# Minibinder designs against primosomal replication protein N

Target, bacterial primosomal replication protein N: MTENFLRLSGNITEKPTFKVSPSGVEHCYFTIEHRSMQKEAELPRNVYCYMQIVISGTLATQLKNTLSKGMQLRISGFIAYQKSANNLGKLVLHAQYIEQI

Starting binder: SEVERKMERVLSKIMQLKTEDSKIFYLSFLKGYLEQNEKRAEEEGEEAAEKALLDFLAMMEGQVEARLAAQAS

Folding the sequences together gives this model.
């Protein structure tokens, strides 16, 4: 019953960053802006969500030179809380599936 | 850590919501709080920010649980 799966669509807000970990694994980081309309208290309201995305491994390698600012994507994956080296952490969507829309 | 365990529990409950829109609503709420709480850490110290975050997570867990109960049947 405890499934960690989120599907989120949006546009890439900044040029993606590519890094290689010490173990040789490629990672691609970017943020997407999601906008949706939700009904709350019987009234529509716009919801904006800026979600950090990480792609790792073979998928990151395959997409290395194809992702750019402004692209519209649909991303599926799992949410994790990533504690930073300095103090508090952030939410990151680990992409398992990506399609351009 | 206690923050990590409580965060993972809250996230798990959020992911049990029936619609992606409801998941996104609570994730956006949580993300906004995390960003504001970074300022607390800078101004009041990491211990104060951690305490505030734990309190926020407890409150959010209660709200999500109420939402989950409402969607059950």
């Amino acid at each position: 019953m405890t499934e960690n799966f989120l599907r989120l669509s949006g546009n890439i807000t900044e040029k993606p960053t590519f890094k290689v970990s010490p173990s040789g694994v490629e990672h691609c980081y970017f943020t997407i802006e999601h906008r949706s309309m939700q009904k709350e208290a019987e009234l529509p309201r716009n919801v904006y969500c800026y979600m950090q995305i990480v792609i790792s491994g073979t998928l990151a390698t395959q997409l290395k030179n194809t992702l750019s600012k402004g692209m519209q994507l649909r991303i599926s994956g799992f949410i994790a809380y990533q504690k930073s080296a300095n103090n508090l952490g952030k939410l990151v969507l680990h992409a398992q599936y990506i399609e351009q829309i | 850590s206690e923050v990590e365990r409580k965060m993972e529990r809250v996230l798990s409950k959020i992911m049990q919501l029936k619609t992606e829109d409801s998941k996104i609503f609570y994730l956006s709420f949580l993300k906004g709080y995390l960003e504001q709480n970074e300022k607390r850490a800078e101004e009041e110290g990491e211990e104060a920010a951690e305490k505030a975050l734990l309190d926020f997570l407890a409150m959010m867990e209660g709200q999500v649980e109420a939402r989950l109960a409402a969607q059950a049947s």

All structures and binding effects described here were computed, not measured.

1. The first design was M7→F + K23→T + E46→T. Binder M7 had rested on target Y81, K23 had touched target L6 and hydrogen-bonded to the F5 backbone, and E46 had grazed target N86 and N87. According to the prediction, the variant bound far worse than the starting design, which remained the incumbent. No reliable pose emerged, and no single swap could be blamed.

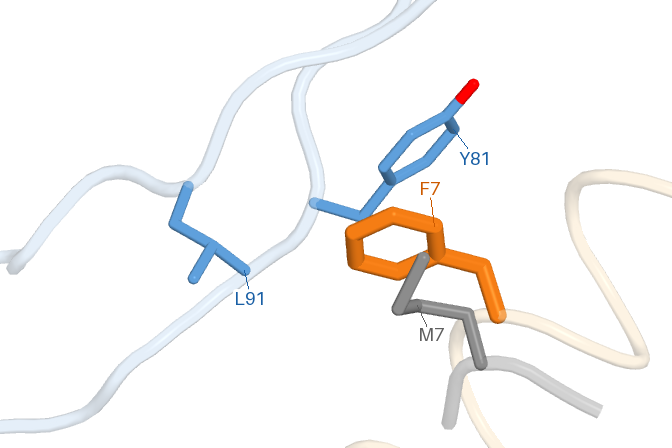
M7→F beside target Y81 and L91, with the old side chain gray, the new one orange and target residues blue. The close-ups each come from a single predicted structure, whose polar contacts are dashed; the discussion ignores those that don't recur across predictions.

2. In L27→E + E46→H + L53→V, binder L27 had packed against target L6 and I79, while E46 and L53 had only brushed the target. Against the incumbent, the variant lost heavily on predicted affinity. It could not be placed with confidence. A charge among hydrophobic side chains was a plausible cause, though not an isolated one.

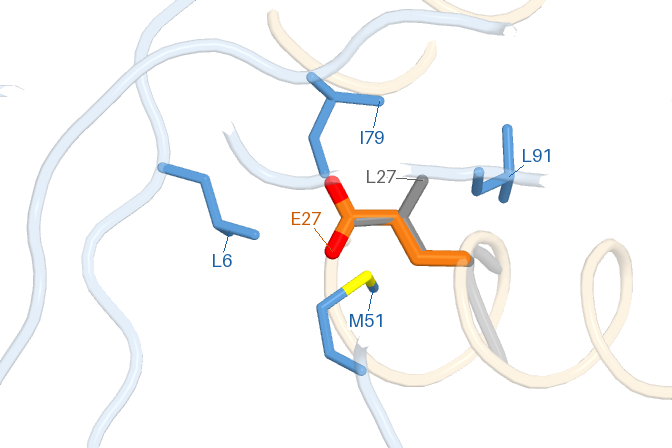
L27→E, laid onto the earlier pose, with target L6, M51, I79 and L91.

3. L27→F alone replaced the leucine lying against target L6 and I79. With it in place, modelled binding was far weaker than for the incumbent. No dependable pose resulted; the larger ring may have fitted poorly among the starting design's side chains.

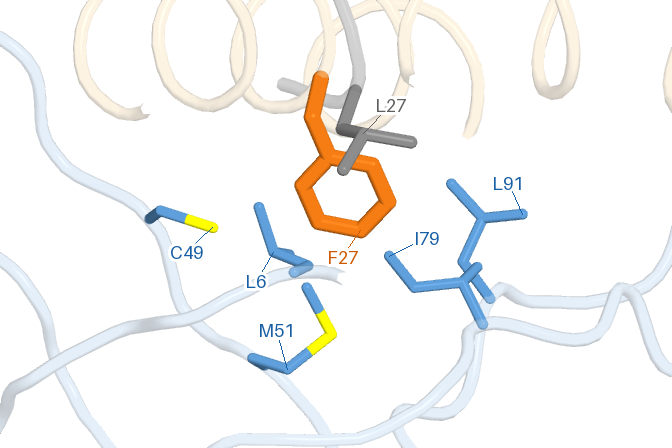
L27→F with target L6, C49, M51, I79 and L91.

4. D21→N + I24→N + E46→K changed the binder's contacts with target Q38 (D21) and L8 and H34 (I24), along with the peripheral E46. In silico, affinity declined sharply relative to the incumbent. The pose was uncertain, but losing the hydrophobic I24 was one possible reason.

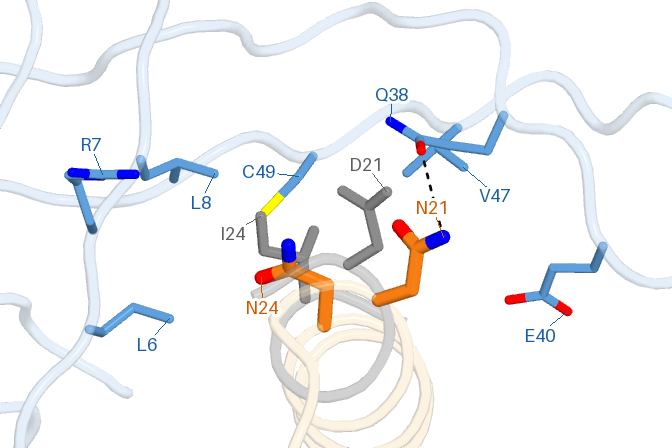
I24→N + D21→N near target L8, Q38, E40 and V47.

5. Next came M15→G + I24→T + Q63→R. Binder M15 had touched target N4 and I79, I24 had met target L8 and H34, and Q63 had no lasting contact. This form was predicted to grip less tightly than the incumbent. T24 kept both partners, reached target C49 and hydrogen-bonded to target S36, but G15 only skimmed target F5, and binder E20 and K23 lost their bonds to the target backbone. Those losses and the missing methionine may have outweighed the gains.

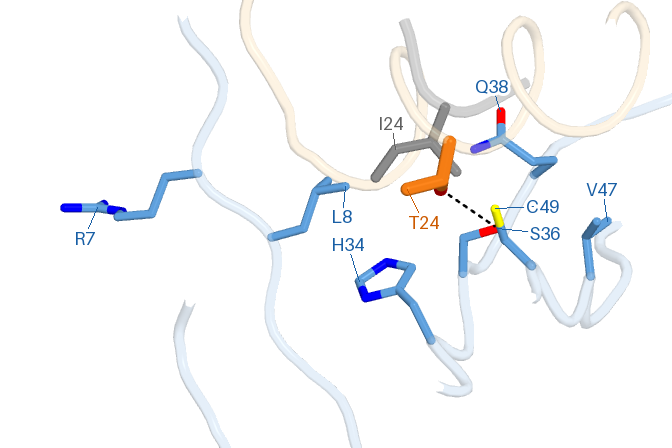
I24→T with target L8, H34, S36 and C49.

6. M7→F + E20→Q + K23→F altered the residue on target Y81 (M7) and those bonded to the backbone of target R7 (E20) and F5 (K23). With the binder so modified, computed affinity fell steeply, and no trustworthy pose remained. Designs 1 and 6 shared F7 and the loss of K23, casting suspicion on both without separating them.

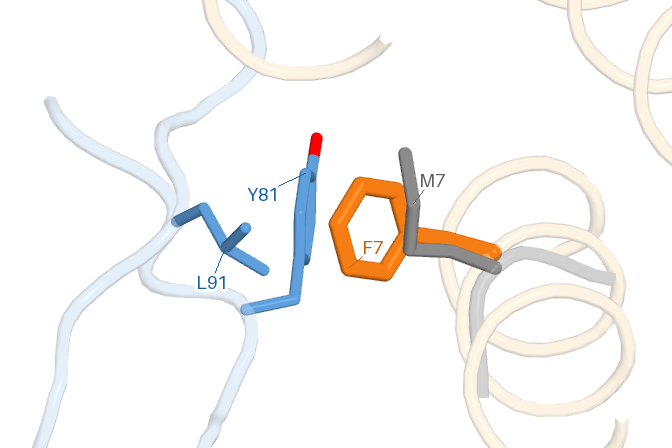
M7→F with target Y81 and L91.

7. E20→Q by itself replaced the glutamate hydrogen-bonded to the backbone of target R7. The prediction had it binding better than the incumbent, and it was carried forward. Q20 kept that bond, while binder E4 gained contact with target K83 and binder L34 lost target Y81. A neutral amide, able to donate as well as accept hydrogen bonds, may have suited exposed backbone better than a carboxylate.

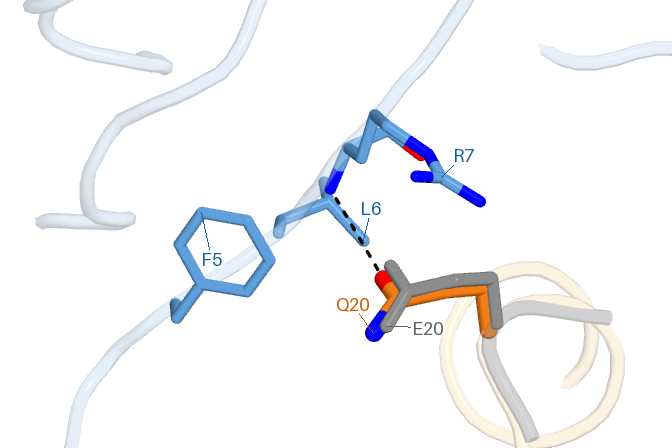
E20→Q with target F5, L6 and R7.

8. A49→F enlarged a helix 3 residue that had just reached target L88. Against the incumbent, it lost on predicted affinity. F49 made no consistent target contact, so the added bulk apparently bought nothing, although the contacts did not explain the decline.

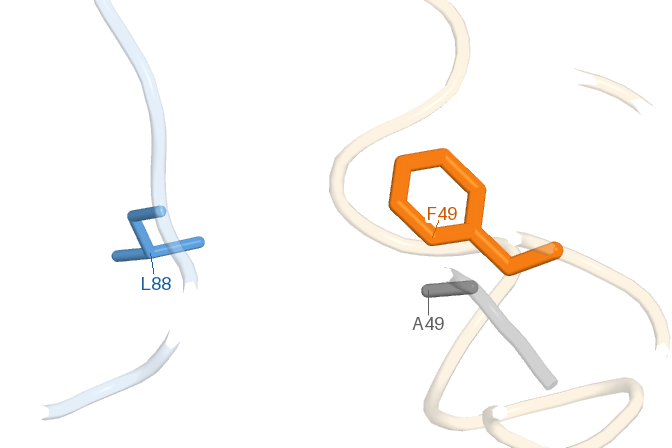
A49→F with target L88.

9. L27→F + K31→I + N37→D all lay in helix 2. L27 had touched target L6 and I79, K31 had packed against target Y50 and M51 and bonded to the Y50 backbone, and N37 had grazed target L88. With these swaps, expected binding was stronger, and the design became the incumbent. F27 kept leucine's partners, I31 lay against target M51 and L91, D37 stayed marginal, and binder L34 regained target Y81. Given design 3, tolerance of phenylalanine seemed to depend on the surrounding sequence, perhaps on position 31 one turn away.

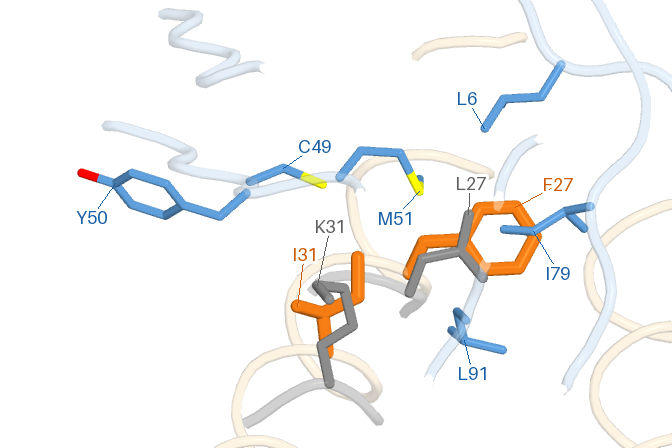
K31→I + L27→F with target L6, Y50, M51, I79 and L91.

10. F27→L + I31→Q + D37→N restored two starting residues and put an amide at 31. F27 had contacted target L6 and I79, I31 target M51 and L91, and D37, faintly, target L88. In silico, affinity improved, and this design took over as incumbent. Q31 hydrogen-bonded to the backbones of target Y50 and L91, while L27 packed against target L6, I79 and L91. Only Q31 distinguished it from design 7, suggesting that an amide bridging two target strands served better than lysine.

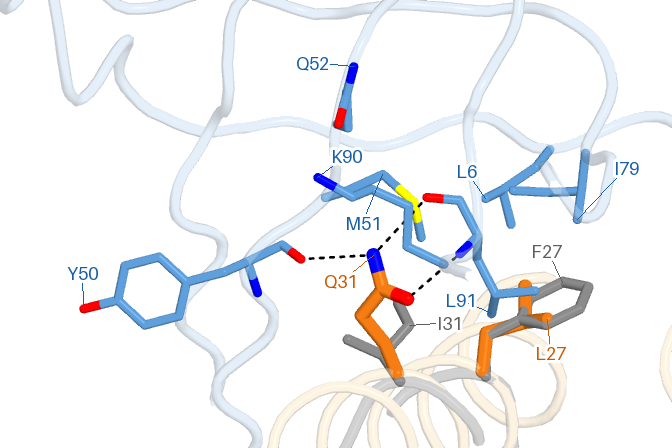
I31→Q + F27→L with target L6, Y50, I79 and L91.

11. E4→K reversed the charge of a helix 1 residue that had formed a salt bridge with target K83. The modelled variant gripped about as tightly as the incumbent and was not kept. K4 merely brushed target Y81, which binder L11 now also touched. The salt bridge probably contributed little, or its loss was offset.

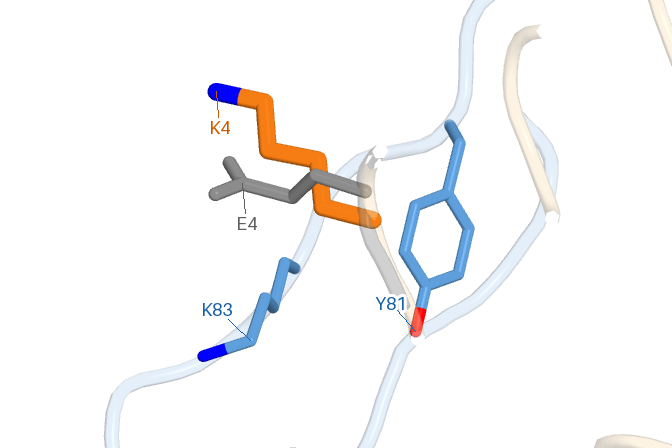
E4→K with target Y81 and K83.

12. In M7→Q + A49→G + E50→D, the old residues had respectively rested on target Y81, packed against target L88 and skimmed target N87. Through these swaps, predicted affinity fell below the incumbent's. Q7 retained target Y81 and made hydrogen bonds to it and to target L88, but G49 lost steady contact and binder V3 left target Y81. Lost packing, or glycine loosening helix 3, could have cancelled the new bonds.

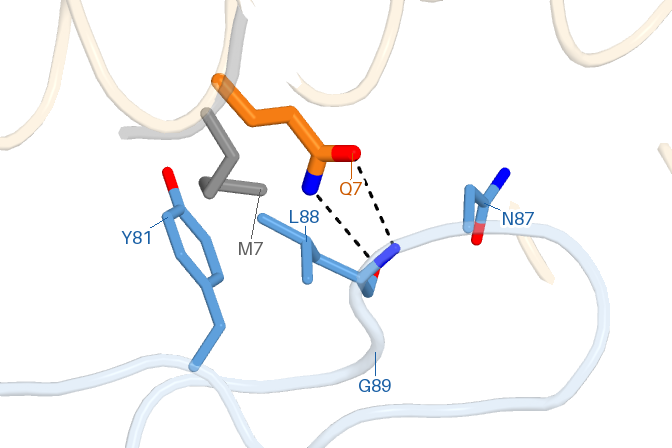
M7→Q with target Y81, N87, L88 and G89.

13. V3→K + Q16→T + L27→M replaced residues touching target Y81 (V3), T2 (Q16), and L6, I79 and L91 (L27). According to the prediction, the variant bound worse than the incumbent. K3 bonded to the backbone of target N87, T16 had no stable partner, and M27 traded target I79 for L8 and M51. Binder V3 and L34 no longer covered target Y81, which may have contributed.

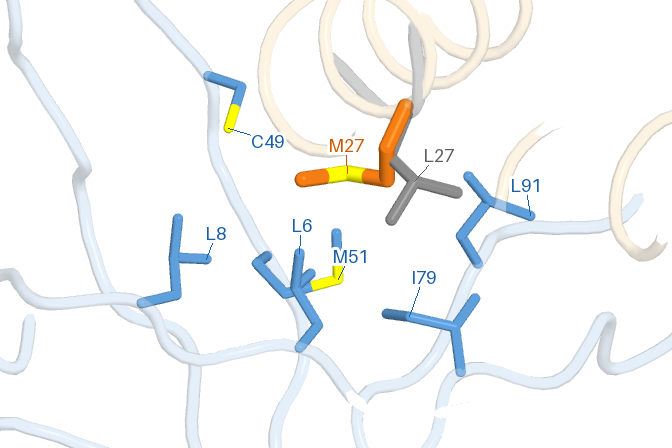
L27→M with target L6, L8, M51, I79 and L91.

14. I24→N alone made a polar residue of the isoleucine on target L8. Against the incumbent, it lost by a wide margin on computed affinity. N24 bonded to the backbone of target R7 instead, while binder D21 lost target Q38 and binder Q31 lost its bond to target Y50. The hydrogen bond apparently could not replace hydrophobic packing, in keeping with design 4.

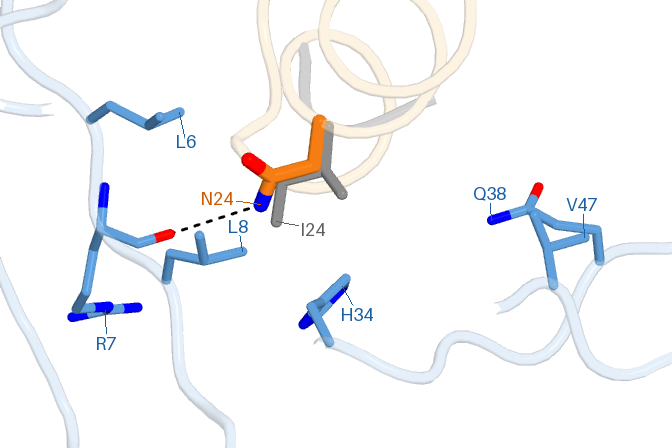
I24→N with target R7, L8, H34 and Q38.

15. Q20→F + K23→Y + L30→I followed. Q20 had bonded to the backbone of target F5 and R7, K23 to that of target F5, and L30 had leaned on target L91. With these in place, predicted binding was much weaker than for the incumbent. F20 lay on target L8 and H34, Y23 on target L6, and I30 still on target L91. The rings made none of the former backbone bonds, a likely cost, and helix 1 lost contact with target T2, N4 and I79.

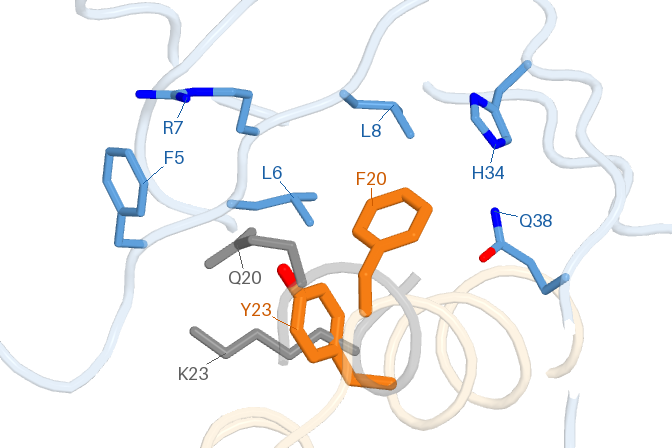
Q20→F + K23→Y with target F5, L6, R7, L8 and H34.

16. V3→Y + M15→H + S28→M changed residues lying against target Y81 (V3), N4 and F5 (M15), and C49 (S28). In silico, affinity declined greatly relative to the incumbent. Y3 hydrogen-bonded to target K83, H15 to target N4, and M28 reached target V47, C49 and M51. However, binder L11 lost target I79 and binder L34 lost target L91, so the bulkier residues may have displaced existing packing.

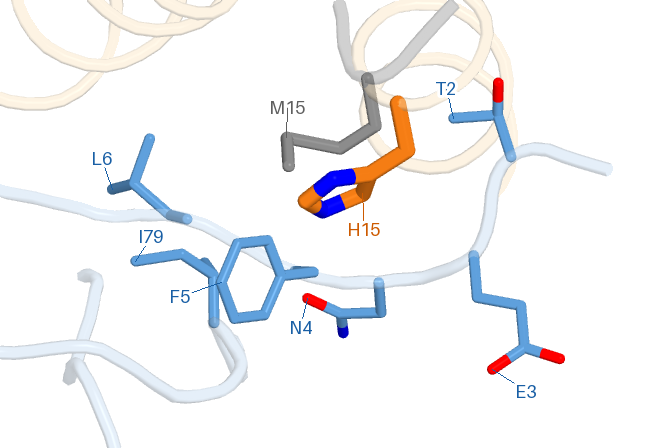
M15→H with target E3, N4, F5 and I79.

Design 10 was the best overall. It differed from the start by E20→Q + K31→Q and was predicted to bind far better, with a confidently modelled interface.

Final binder: SEVERKMERVLSKIMQLKTQDSKIFYLSFLQGYLEQNEKRAEEEGEEAAEKALLDFLAMMEGQVEARLAAQAS

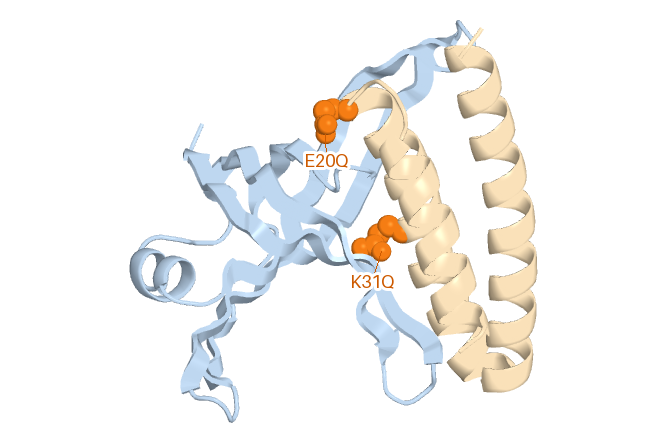
The final complex, with the target pale blue, the binder pale orange and side chains that differ from the start as orange spheres.

The predictions favored a hydrophobic binder face flanked by hydrogen bonds to the target backbone. On helix 2, glutamine suited position 20, facing target F5 and R7, and position 31, facing target Y50 and L91, with K23 also bonding to target F5. Between them, the models preferred aliphatic side chains: I24 on target L8, and L27 on target L6, I79 and L91. Binder V3, M7, L11, M15, L30 and L34 extended the packing, notably over target I79, Y81 and L91, though none was swapped alone. The charge at binder position 4 seemed to matter little.

The predictions argued against asparagine at binder position 24 and phenylalanine at 49, and accepted phenylalanine at 27 only alongside other swaps. Less certainly, since the swaps came in groups, they disfavored a charge at 27 and aromatic rings at 7, 20 and 23. New contacts often failed to improve predicted binding when established packing or backbone bonds were lost with them.